Tuning an antibody Fv against a bacterial acylphosphatase

The starting design is an antibody Fv that straddles two helices and the neighboring loops of a bacterial acylphosphatase. All structures and binding effects here are computed, and none has been measured.

Target: MNESVRLTAWVRGRVQGVGFRWYTRANALRIGELAGFASNLEDGRVQVVAEGPKVGCEELLAWLRTGDTPGRVDGVTEIWDTPRGGYDSFEIR

Starting Fv: VH: EVQLVESGGGLVQPKGSLKLSCAASGFNFSYTSMNWVRQAPGKGLEWVARIETSYRNYVTYYADSVKDRFTISRDDSQSMLYLQMNNLKTEDTAMYYCVRWPFPYWGQGTSVTVSS VL: DIQMTQSPASLSASVGETVTITCRASGNIDNDLAWFQQKQGKSPQLLVYNGDSLEDGVPSRFSGSGSGTQYSLKINSLQPEDFGSYYCQHPGPTSLTFGGGTKLEIK

Predicted starting complex, target first:
């Protein structure tokens, strides 16, 4: 059924300073039942953490890879884990 | 480059039907939520309908003003969005835009006039 | 769900003036708000996203601000090409919600 999972994704490319985190949050809110954050890393990547139903996390990941993102995504690396909790909504950090 | 090209507009009598199309290119259409937004002459923007991706089983949503008369659909293999409009009324007269969201892009629109 | 109330409905100003357009949401939208410009006969174009972030290529005389339920678009040193209509927009879970629009006329 809709068991909760944790997605952590690292997005490479021209993804900082182009609205990428904002549109990631907008998309997570559209999908619904996702909590977590999108954060700029010092090395130029964006880290995305999403907890919620696996189907929703898979939809978000597909968008990060091949969707209509701002900037340019050159690649995405992800891991899957059990939820840790502690997120009230989907934030930009 | 992203393009959204609407077509199928025209002049139609009340209670008539019309089917609008939107051809998409320059992005991965099948991973994108799509919308129709309309604008009556001299008026503001009004959202009409949304269709989700296969991840959400192509679920659809409609504004109350068009529910049960309009049907939004998509064909991901051809990158096409559609709006079937039935039982048209004069208040449906508007420019109809195909809109990509959440990273927004608007087509140039196709004009629908409903008049006796 | 969320209703957007935009004011004023129309506005007349001279080149070089500063104008402000306001949008009020019926509930907290946490900066999930965009501003669009629509010139006559054209489709809307994104100016501001996330409440205060300028879209690439938009002149710096435009700025967005606000939080919670109250948001504004400010245009400093108004130019002839700025006339047209402006809309705020908040996406809902199932829909897109627009403010009623502001028609900006240059005297």
């Amino acid at each position: 059924m809709n068991e909760s999972v944790r997605l952590t994704a690292w997005v490479r490319g021209r993804v900082q300073g182009v609205g990428f985190r904002w549109y990631t949050r907008a998309n997570a809110l559209r999908i619904g039942e996702l909590a977590g954050f999108a954060s700029n890393l010092e090395d130029g990547r964006v880290q995305v953490v999403a907890e919620g139903p696996k189907v929703g996390c898979e939809e978000l990941l597909a968008w990060l890879r091949t969707g209509d993102t701002p900037g340019r995504v050159d690649g995405v690396t992800e891991i899957w884990d059990t939820p840790r909790g502690g997120y009230d909504s989907f934030e930009i950090r | 480059e992203v393009q959204l090209v609407e077509s199928g507009g025209g002049l139609v009598q009340p209670k008539g039907s019309l089917k609008l199309s939107c051809a998409a290119s320059g992005f991965n259409f099948s991973y994108t939520s799509m919308n129709w937004v309309r604008q009556a002459p001299g008026k503001g923007l009004e959202w009409v309908a949304r269709i989700e991706t296969s991840y959400r089983n192509y679920v659809t949503y409609y504004a109350d003003s068009v529910k049960d008369r309009f049907t939004i659909s998509r064909d991901d293999s051809q990158s096409m969005l559609y709006l079937q409009m039935n039982n048209l009324k004069t208040e449906d007269t508007a420019m109809y835009y195909c809109v990509r969201w959440p990273f927004p892009y608007w087509g140039q629109g196709t004009s629908v006039t409903v008049s006796s | 769900d969320i209703q957007m109330t935009q004011s004023p409905a129309s506005l007349s100003a001279s080149v070089g003036e500063t104008v402000t357009i306001t949008c009020r949401a019926s509930g907290n939208i946490d900066n999930d708000l965009a501003w669009f410009q629509q010139k006559q006969g054209k489709s809307p174009q994104l100016l501001v996203y996330n409440g205060d972030s300028l879209e690439d290529g938009v002149p710096s005389r435009f700025s967005g601000s606000g939080s919670g339920t109250q948001y504004s678009l400010k245009i400093n040193s108004l130019q002839p090409e700025d006339f047209g209509s402006y809309y705020c927009q908040h996406p809902g879970p199932t829909s897109l919600t627009f403010g009623g629009g502001t028609k900006l006329e240059i005297k």

Numbering runs sequentially along each chain, with H: and L: marking the antibody's heavy and light chains; unprefixed residues belong to the target. The heavy chain covers the Glu58 to Thr66 helix and the Asp68 to Pro70 loop, and pairs H:Glu52 with Arg30. The light chain lies against Gly19, Trp22 and Arg25. Each design is built on and compared with the parent, meaning the best design so far.

The first design combines H:N28T and H:W101Y. H:Asn28 in CDR-H1 rests on Thr66, and H:Trp101 in CDR-H3 on Arg30. The pair is predicted to impair binding severely. No reliable pose emerges, so contacts cannot explain why.

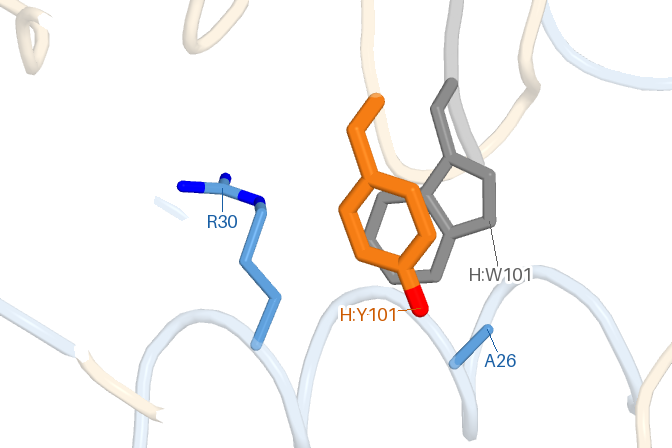
H:W101Y beside Ala26 and Arg30, with old side chains gray, new ones orange and target residues blue. Dashes in these pictures mark polar contacts in a single prediction; the text counts only contacts that most of the models share.

Next come H:F103I, L:D32L and L:P93S. H:Phe103 in CDR-H3 touches Tyr23, Asp68, Thr69 and Pro70, while L:Asp32 in CDR-L1 grazes Arg25 and Leu29, and L:Pro93 in CDR-L3 grazes Arg30. These replacements are predicted to be beneficial and become the parent. H:Ile103 trades Asp68 for Trp63, L:Leu32 packs against Trp22 and Ala26, and L:Ser93 stays peripheral. Leucine plausibly suits that nonpolar patch better than a carboxylate, though the credit is shared.

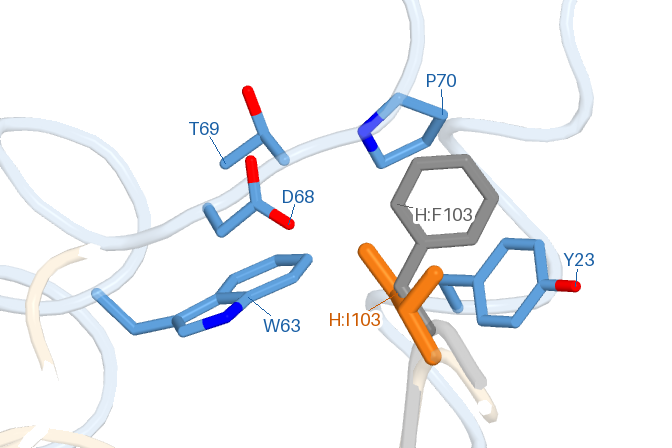
H:F103I among Tyr23, Trp63, Asp68, Thr69 and Pro70.

The third design makes L:D30E, L:L32V and L:Y49K. L:Asp30 forms a salt bridge and a backbone hydrogen bond with Arg25, L:Leu32 covers Trp22 and Ala26, and framework L:Tyr49 lies on Gly19 and Trp22, hydrogen bonding to the Gly19 backbone. Binding is predicted to diminish sharply. The pose is uncertain, perhaps because three neighboring supports change together.

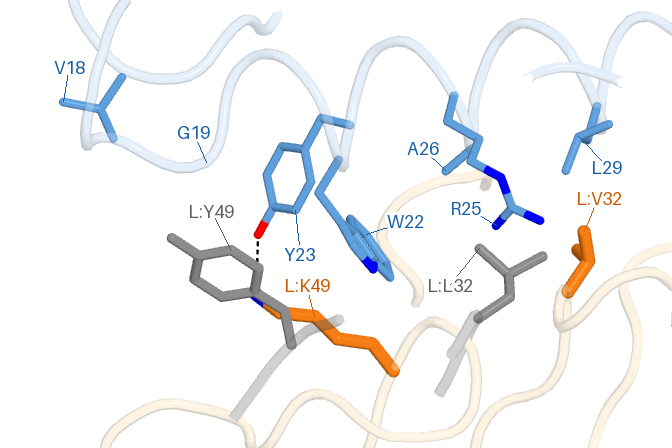
L:L32V and L:Y49K near Gly19, Trp22, Ala26 and Leu29.

H:R56K is then paired with H:W101Y. H:Arg56 in CDR-H2 hydrogen bonds to the Arg30 and Ile31 backbones and pairs with Glu59, but sits near Arg30's positive charge. H:Trp101 has no stable contact in this parent. The combination is predicted to improve binding and is kept. H:Lys56 retains the Ile31 hydrogen bond and gives up the salt bridge, while H:Tyr101 packs on Arg30. Less charge repulsion and an aromatic face against the arginine may both help.

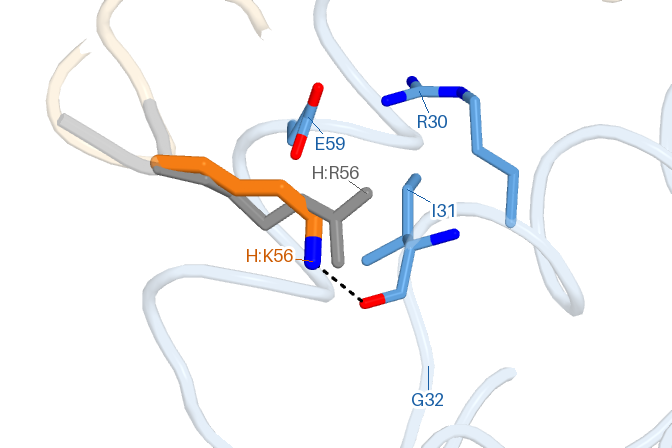
H:R56K beside Arg30, Ile31 and Glu59.

The fifth design carries H:Y31G, H:Y55K and L:Y49G. H:Tyr31 covers Ala62 and Thr66, H:Tyr55 in CDR-H2 lies across Glu58, Glu59 and Ala62, and L:Tyr49 now spans Gly19, Trp22 and Tyr23. This is predicted to be strongly deleterious, leaving no dependable pose. Removing three rings probably strips away too much packing surface.

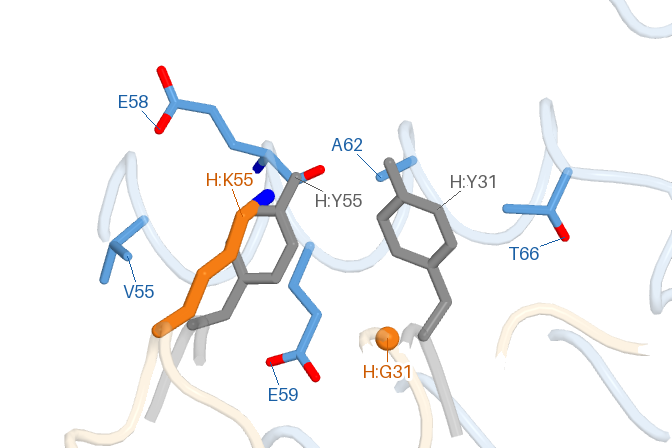
H:Y55K and H:Y31G laid onto the parent's pose, near Glu58, Glu59, Ala62 and Thr66.

Another design puts lysines in with H:N28K and H:Y55K, replacing the asparagine on Thr66 and the tyrosine on Glu58, Glu59 and Ala62. It is predicted to impair binding greatly, and its placement is unresolved. Nearby carboxylates make lysine look attractive, but a flexible charged chain may be a poor substitute for a ring lying on a helix.

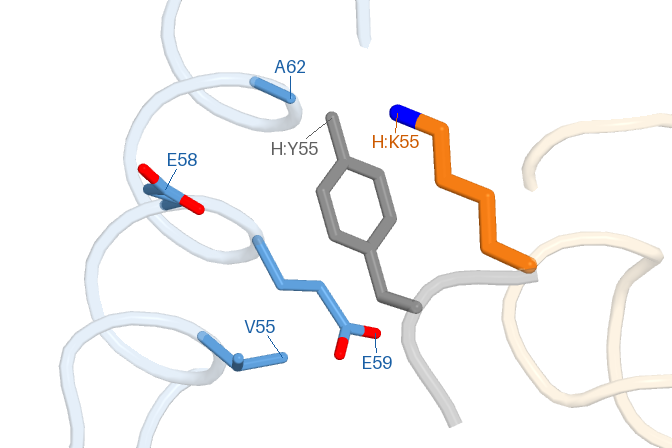
H:Y55K near Val55, Glu58, Glu59 and Ala62.

H:R50S and L:Y49I follow. H:Arg50 in CDR-H2 only brushes Arg30, whereas L:Tyr49 touches Gly19, Trp22 and Tyr23. Together they are predicted to diminish binding substantially. H:Ser50 makes no lasting contact, and L:Ile49 keeps the two aromatics but misses Gly19. Despite new backbone hydrogen bonds elsewhere, losing a flat ring over glycine may be costly, and H:Arg50 could also support the antibody's own loops.

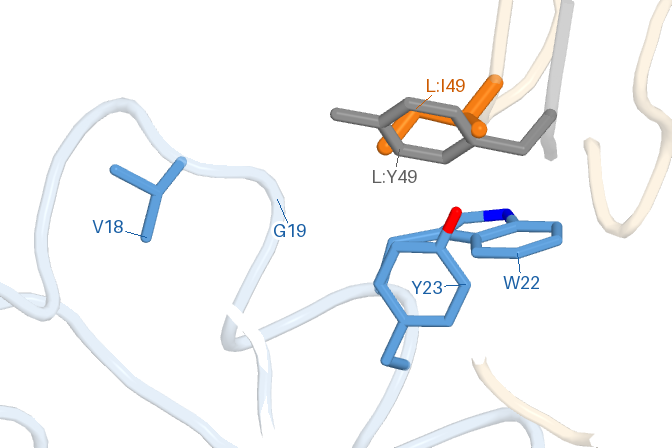
L:Y49I beside Val18, Gly19, Trp22 and Tyr23.

In the eighth design, H:Y55F removes the hydroxyl from the ring on Glu58, Glu59 and Ala62, and L:S53G alters a CDR-L2 residue with no steady contact. The effect is predicted to be neutral, so the parent stays. H:Phe55 keeps the same partners and L:Gly53 gains none, suggesting that the hydroxyl is dispensable.

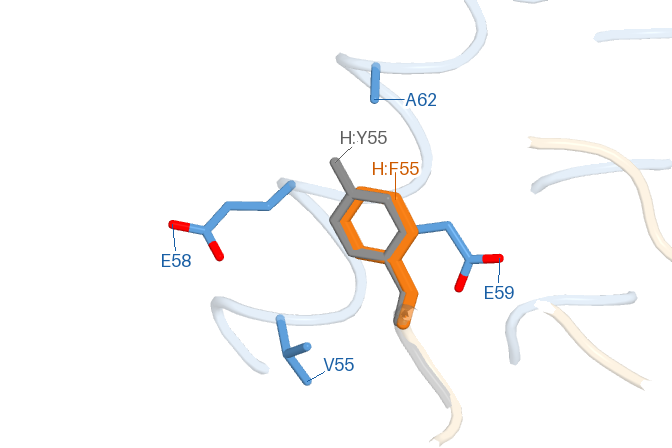
H:Y55F against Glu58, Glu59 and Ala62.

H:Y55R, H:Y101M and H:P102L arrive together. H:Tyr55 lies on its helix, H:Tyr101 on Arg30, and H:Pro102 on Ala26 and Asn27. The set is predicted to be highly deleterious. H:Met101 and H:Leu102 keep their partners, and H:Arg55 hydrogen bonds to the Glu58 backbone, but its packing shrinks to Ala62. H:Glu52 also loses its salt bridge, while H:Arg50 and H:Lys56 sit close to Arg30, so disturbed charge pairing is a likely contributor.

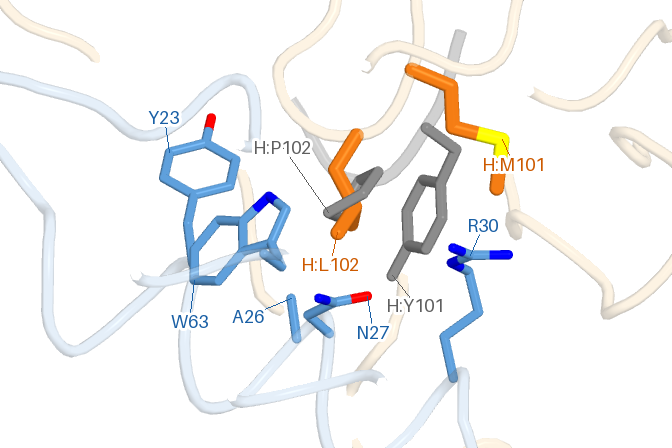
H:P102L and H:Y101M near Ala26, Asn27 and Arg30.

The tenth design uses H:Y55H and L:S93T, changing the ring on Glu58, Glu59 and Ala62 and a serine that skims Arg30. Binding is predicted to be much impaired. L:Thr93 remains marginal, and H:His55 reaches only Glu59. A smaller, more polar ring apparently covers too little of the helix, although the threonine cannot be cleared.

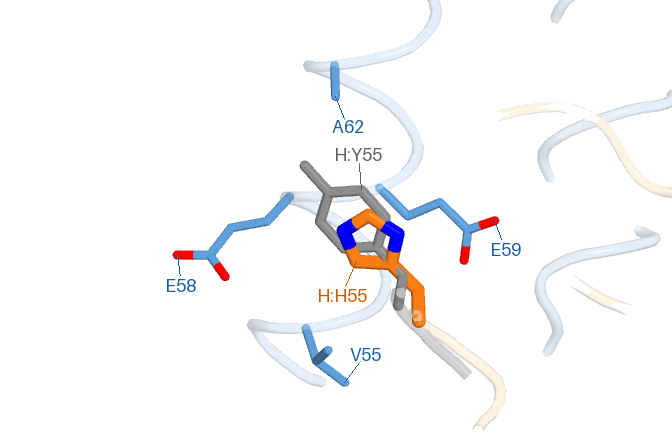
H:Y55H near Glu58, Glu59 and Ala62.

Then come H:S33E, L:Y49W and L:S53A. H:Ser33 in CDR-H1 sits against Arg30, L:Tyr49 against Gly19, Trp22 and Tyr23, and L:Ser53 has no consistent partner. This design is predicted to diminish binding drastically. No trustworthy pose results; glutamate and tryptophan may simply be too large for these sites, however attractive their chemistry.

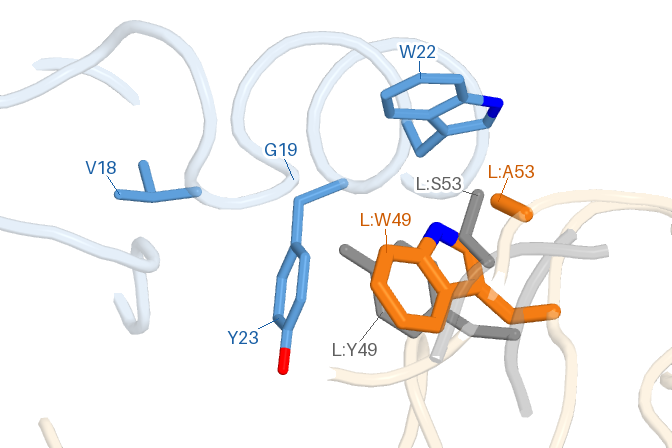
L:Y49W and L:S53A near Gly19, Trp22 and Tyr23.

H:Y55F returns alongside L:L32N and L:G51A. H:Tyr55 has its usual helix contacts, L:Leu32 packs on Ala26 and Leu29, and L:Gly51 in CDR-L2 has no steady partner. The trio is predicted to be deleterious. H:Phe55 preserves its packing and L:Ala51 adds none, but L:Asn32 merely grazes Leu29. Lost hydrophobic contact is the likeliest cause, though alanine could also strain its loop.

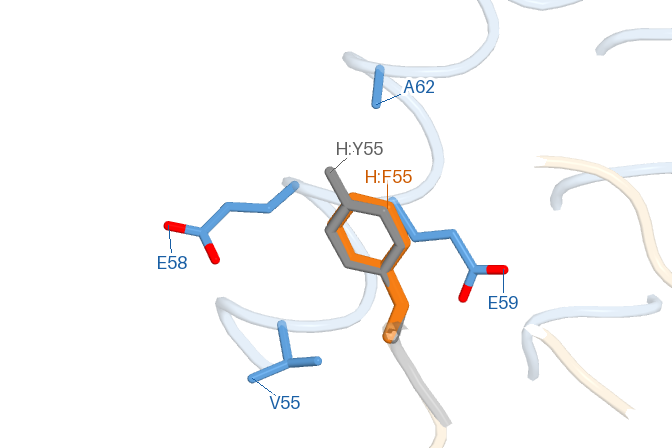
H:Y55F beside Val55, Glu58, Glu59 and Ala62.

The thirteenth design joins H:N28T, at the Thr66 contact, with H:Y55F, over Glu58, Glu59 and Ala62. It is predicted to boost binding and becomes the parent. H:Thr28 keeps Thr66 and adds hydrogen bonds to Asp68, while H:Phe55 packs as before. Those bonds probably supply the gain, since H:Y55F appeared in a neutral design earlier. Both replacements from the first design are now in the parent, so their effects seem to depend on context.

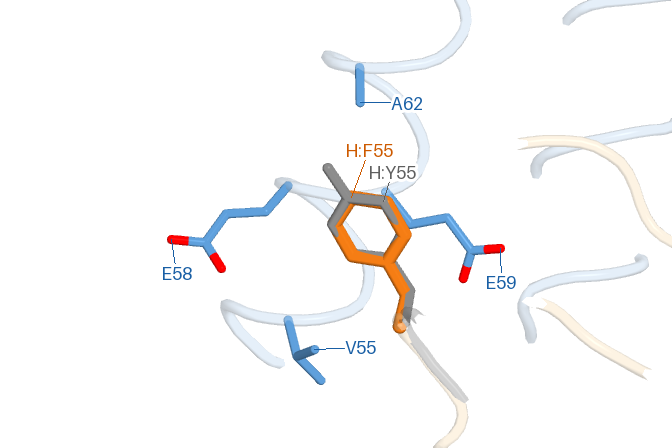
H:Y55F over Glu58, Glu59 and Ala62.

Next are H:I103L, L:D52K and L:P91L. H:Ile103 touches Tyr23, Trp63, Thr69 and Pro70, while neither L:Asp52 in CDR-L2 nor L:Pro91 in CDR-L3 holds a contact. The three are predicted to improve binding and are carried forward. H:Leu103 lets go of Trp63, L:Lys52 stays unengaged, and L:Leu91 reaches Trp22, which also gains a backbone hydrogen bond with L:Asn31. Fuller enclosure of Trp22 is a plausible reason, but no replacement is isolated.

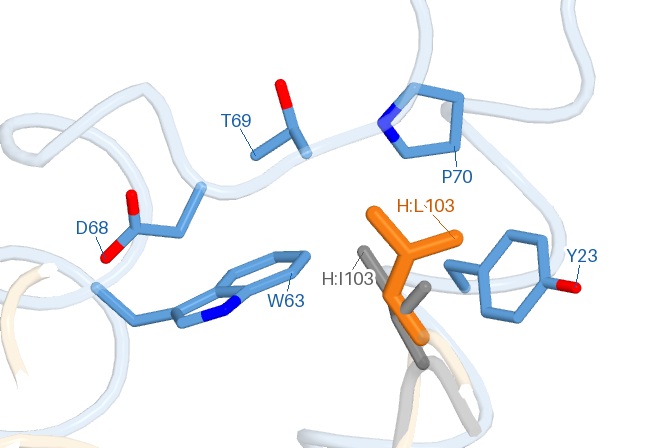
H:I103L among Tyr23, Trp63, Thr69 and Pro70.

H:F55K and H:P102W replace the ring on Glu58, Glu59 and Ala62 and the proline now on Tyr23 and Asn27. They are predicted to be severely deleterious, with no well-defined pose. Lysine again removes the flat helix contact, and tryptophan may crowd the center of the interface.

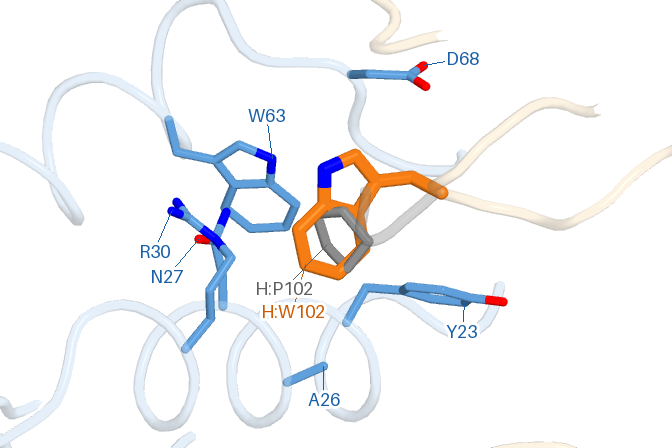
H:P102W near Tyr23, Ala26, Asn27 and Arg30.

The sixteenth design makes H:L103I, L:L32N and L:S93P. H:Leu103 contacts Tyr23, Thr69 and Pro70, L:Leu32 covers Trp22, Ala26 and Leu29, and L:Ser93 brushes Leu29 and Arg30. Binding is predicted to diminish greatly. H:Ile103 and L:Pro93 keep the same partners, but L:Asn32 only skims Trp22 and Leu29, and L:Asp30 loses its backbone hydrogen bond to Arg25. Suspicion again falls on a polar residue over the nonpolar patch.

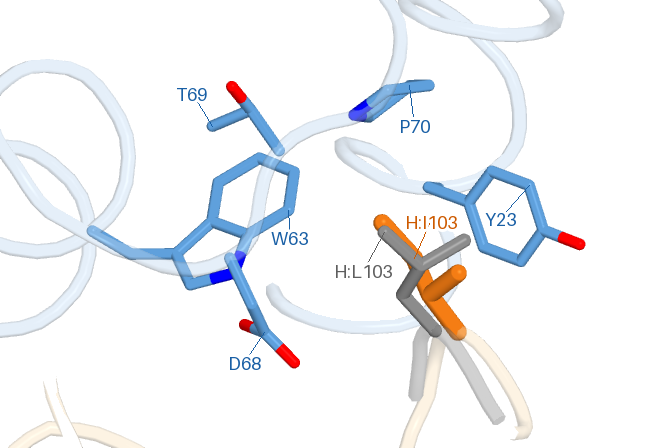
H:L103I beside Tyr23, Thr69 and Pro70.

The best design overall is the fourteenth, which has a confidently modelled interface and is predicted to bind far better than the start. It carries H:N28T, H:Y55F, H:R56K, H:W101Y, H:F103L, L:D32L, L:D52K, L:P91L and L:P93S.

Final Fv: VH: EVQLVESGGGLVQPKGSLKLSCAASGFTFSYTSMNWVRQAPGKGLEWVARIETSFKNYVTYYADSVKDRFTISRDDSQSMLYLQMNNLKTEDTAMYYCVRYPLPYWGQGTSVTVSS VL: DIQMTQSPASLSASVGETVTITCRASGNIDNLLAWFQQKQGKSPQLLVYNGKSLEDGVPSRFSGSGSGTQYSLKINSLQPEDFGSYYCQHLGSTSLTFGGGTKLEIK

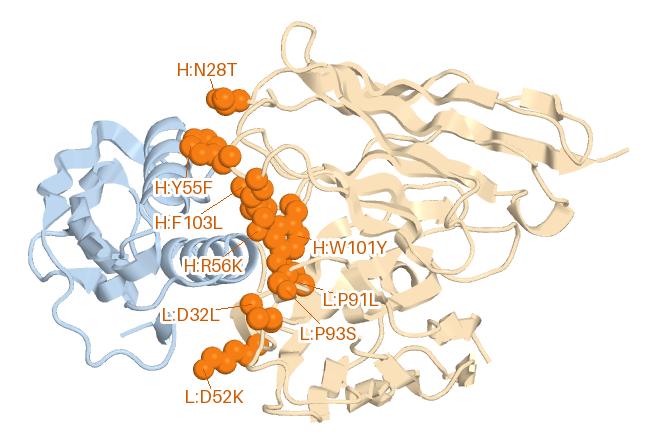
The final complex, with the target pale blue, the binder pale orange and changed side chains as orange spheres.

For this target, the predictions favor hydrophobic cover around Trp22, Ala26 and Leu29, supplied by L:Leu32 and L:Leu91, with L:Tyr49 lying over Gly19, Trp22 and Tyr23. They favor phenylalanine or tyrosine at H:55, next to H:Tyr31 on the Ala62 helix, and compact H:Pro102 beside an aliphatic H:103 against Tyr23. Arg30 is best served by H:Glu52, H:Tyr101 and small H:Ser33, with H:Lys56 reaching the nearby backbone. At the edges, H:Thr28 hydrogen bonds to Asp68 and L:Asp30 pairs with Arg25.

The predictions argue against a polar L:32, any of the tested replacements for L:Tyr49, extra bulk at H:33 or H:102, and lysine, arginine or histidine at H:55, despite the neighboring glutamates. Because replacements always came in groups, these preferences are inferences, firmest where the same pattern recurs.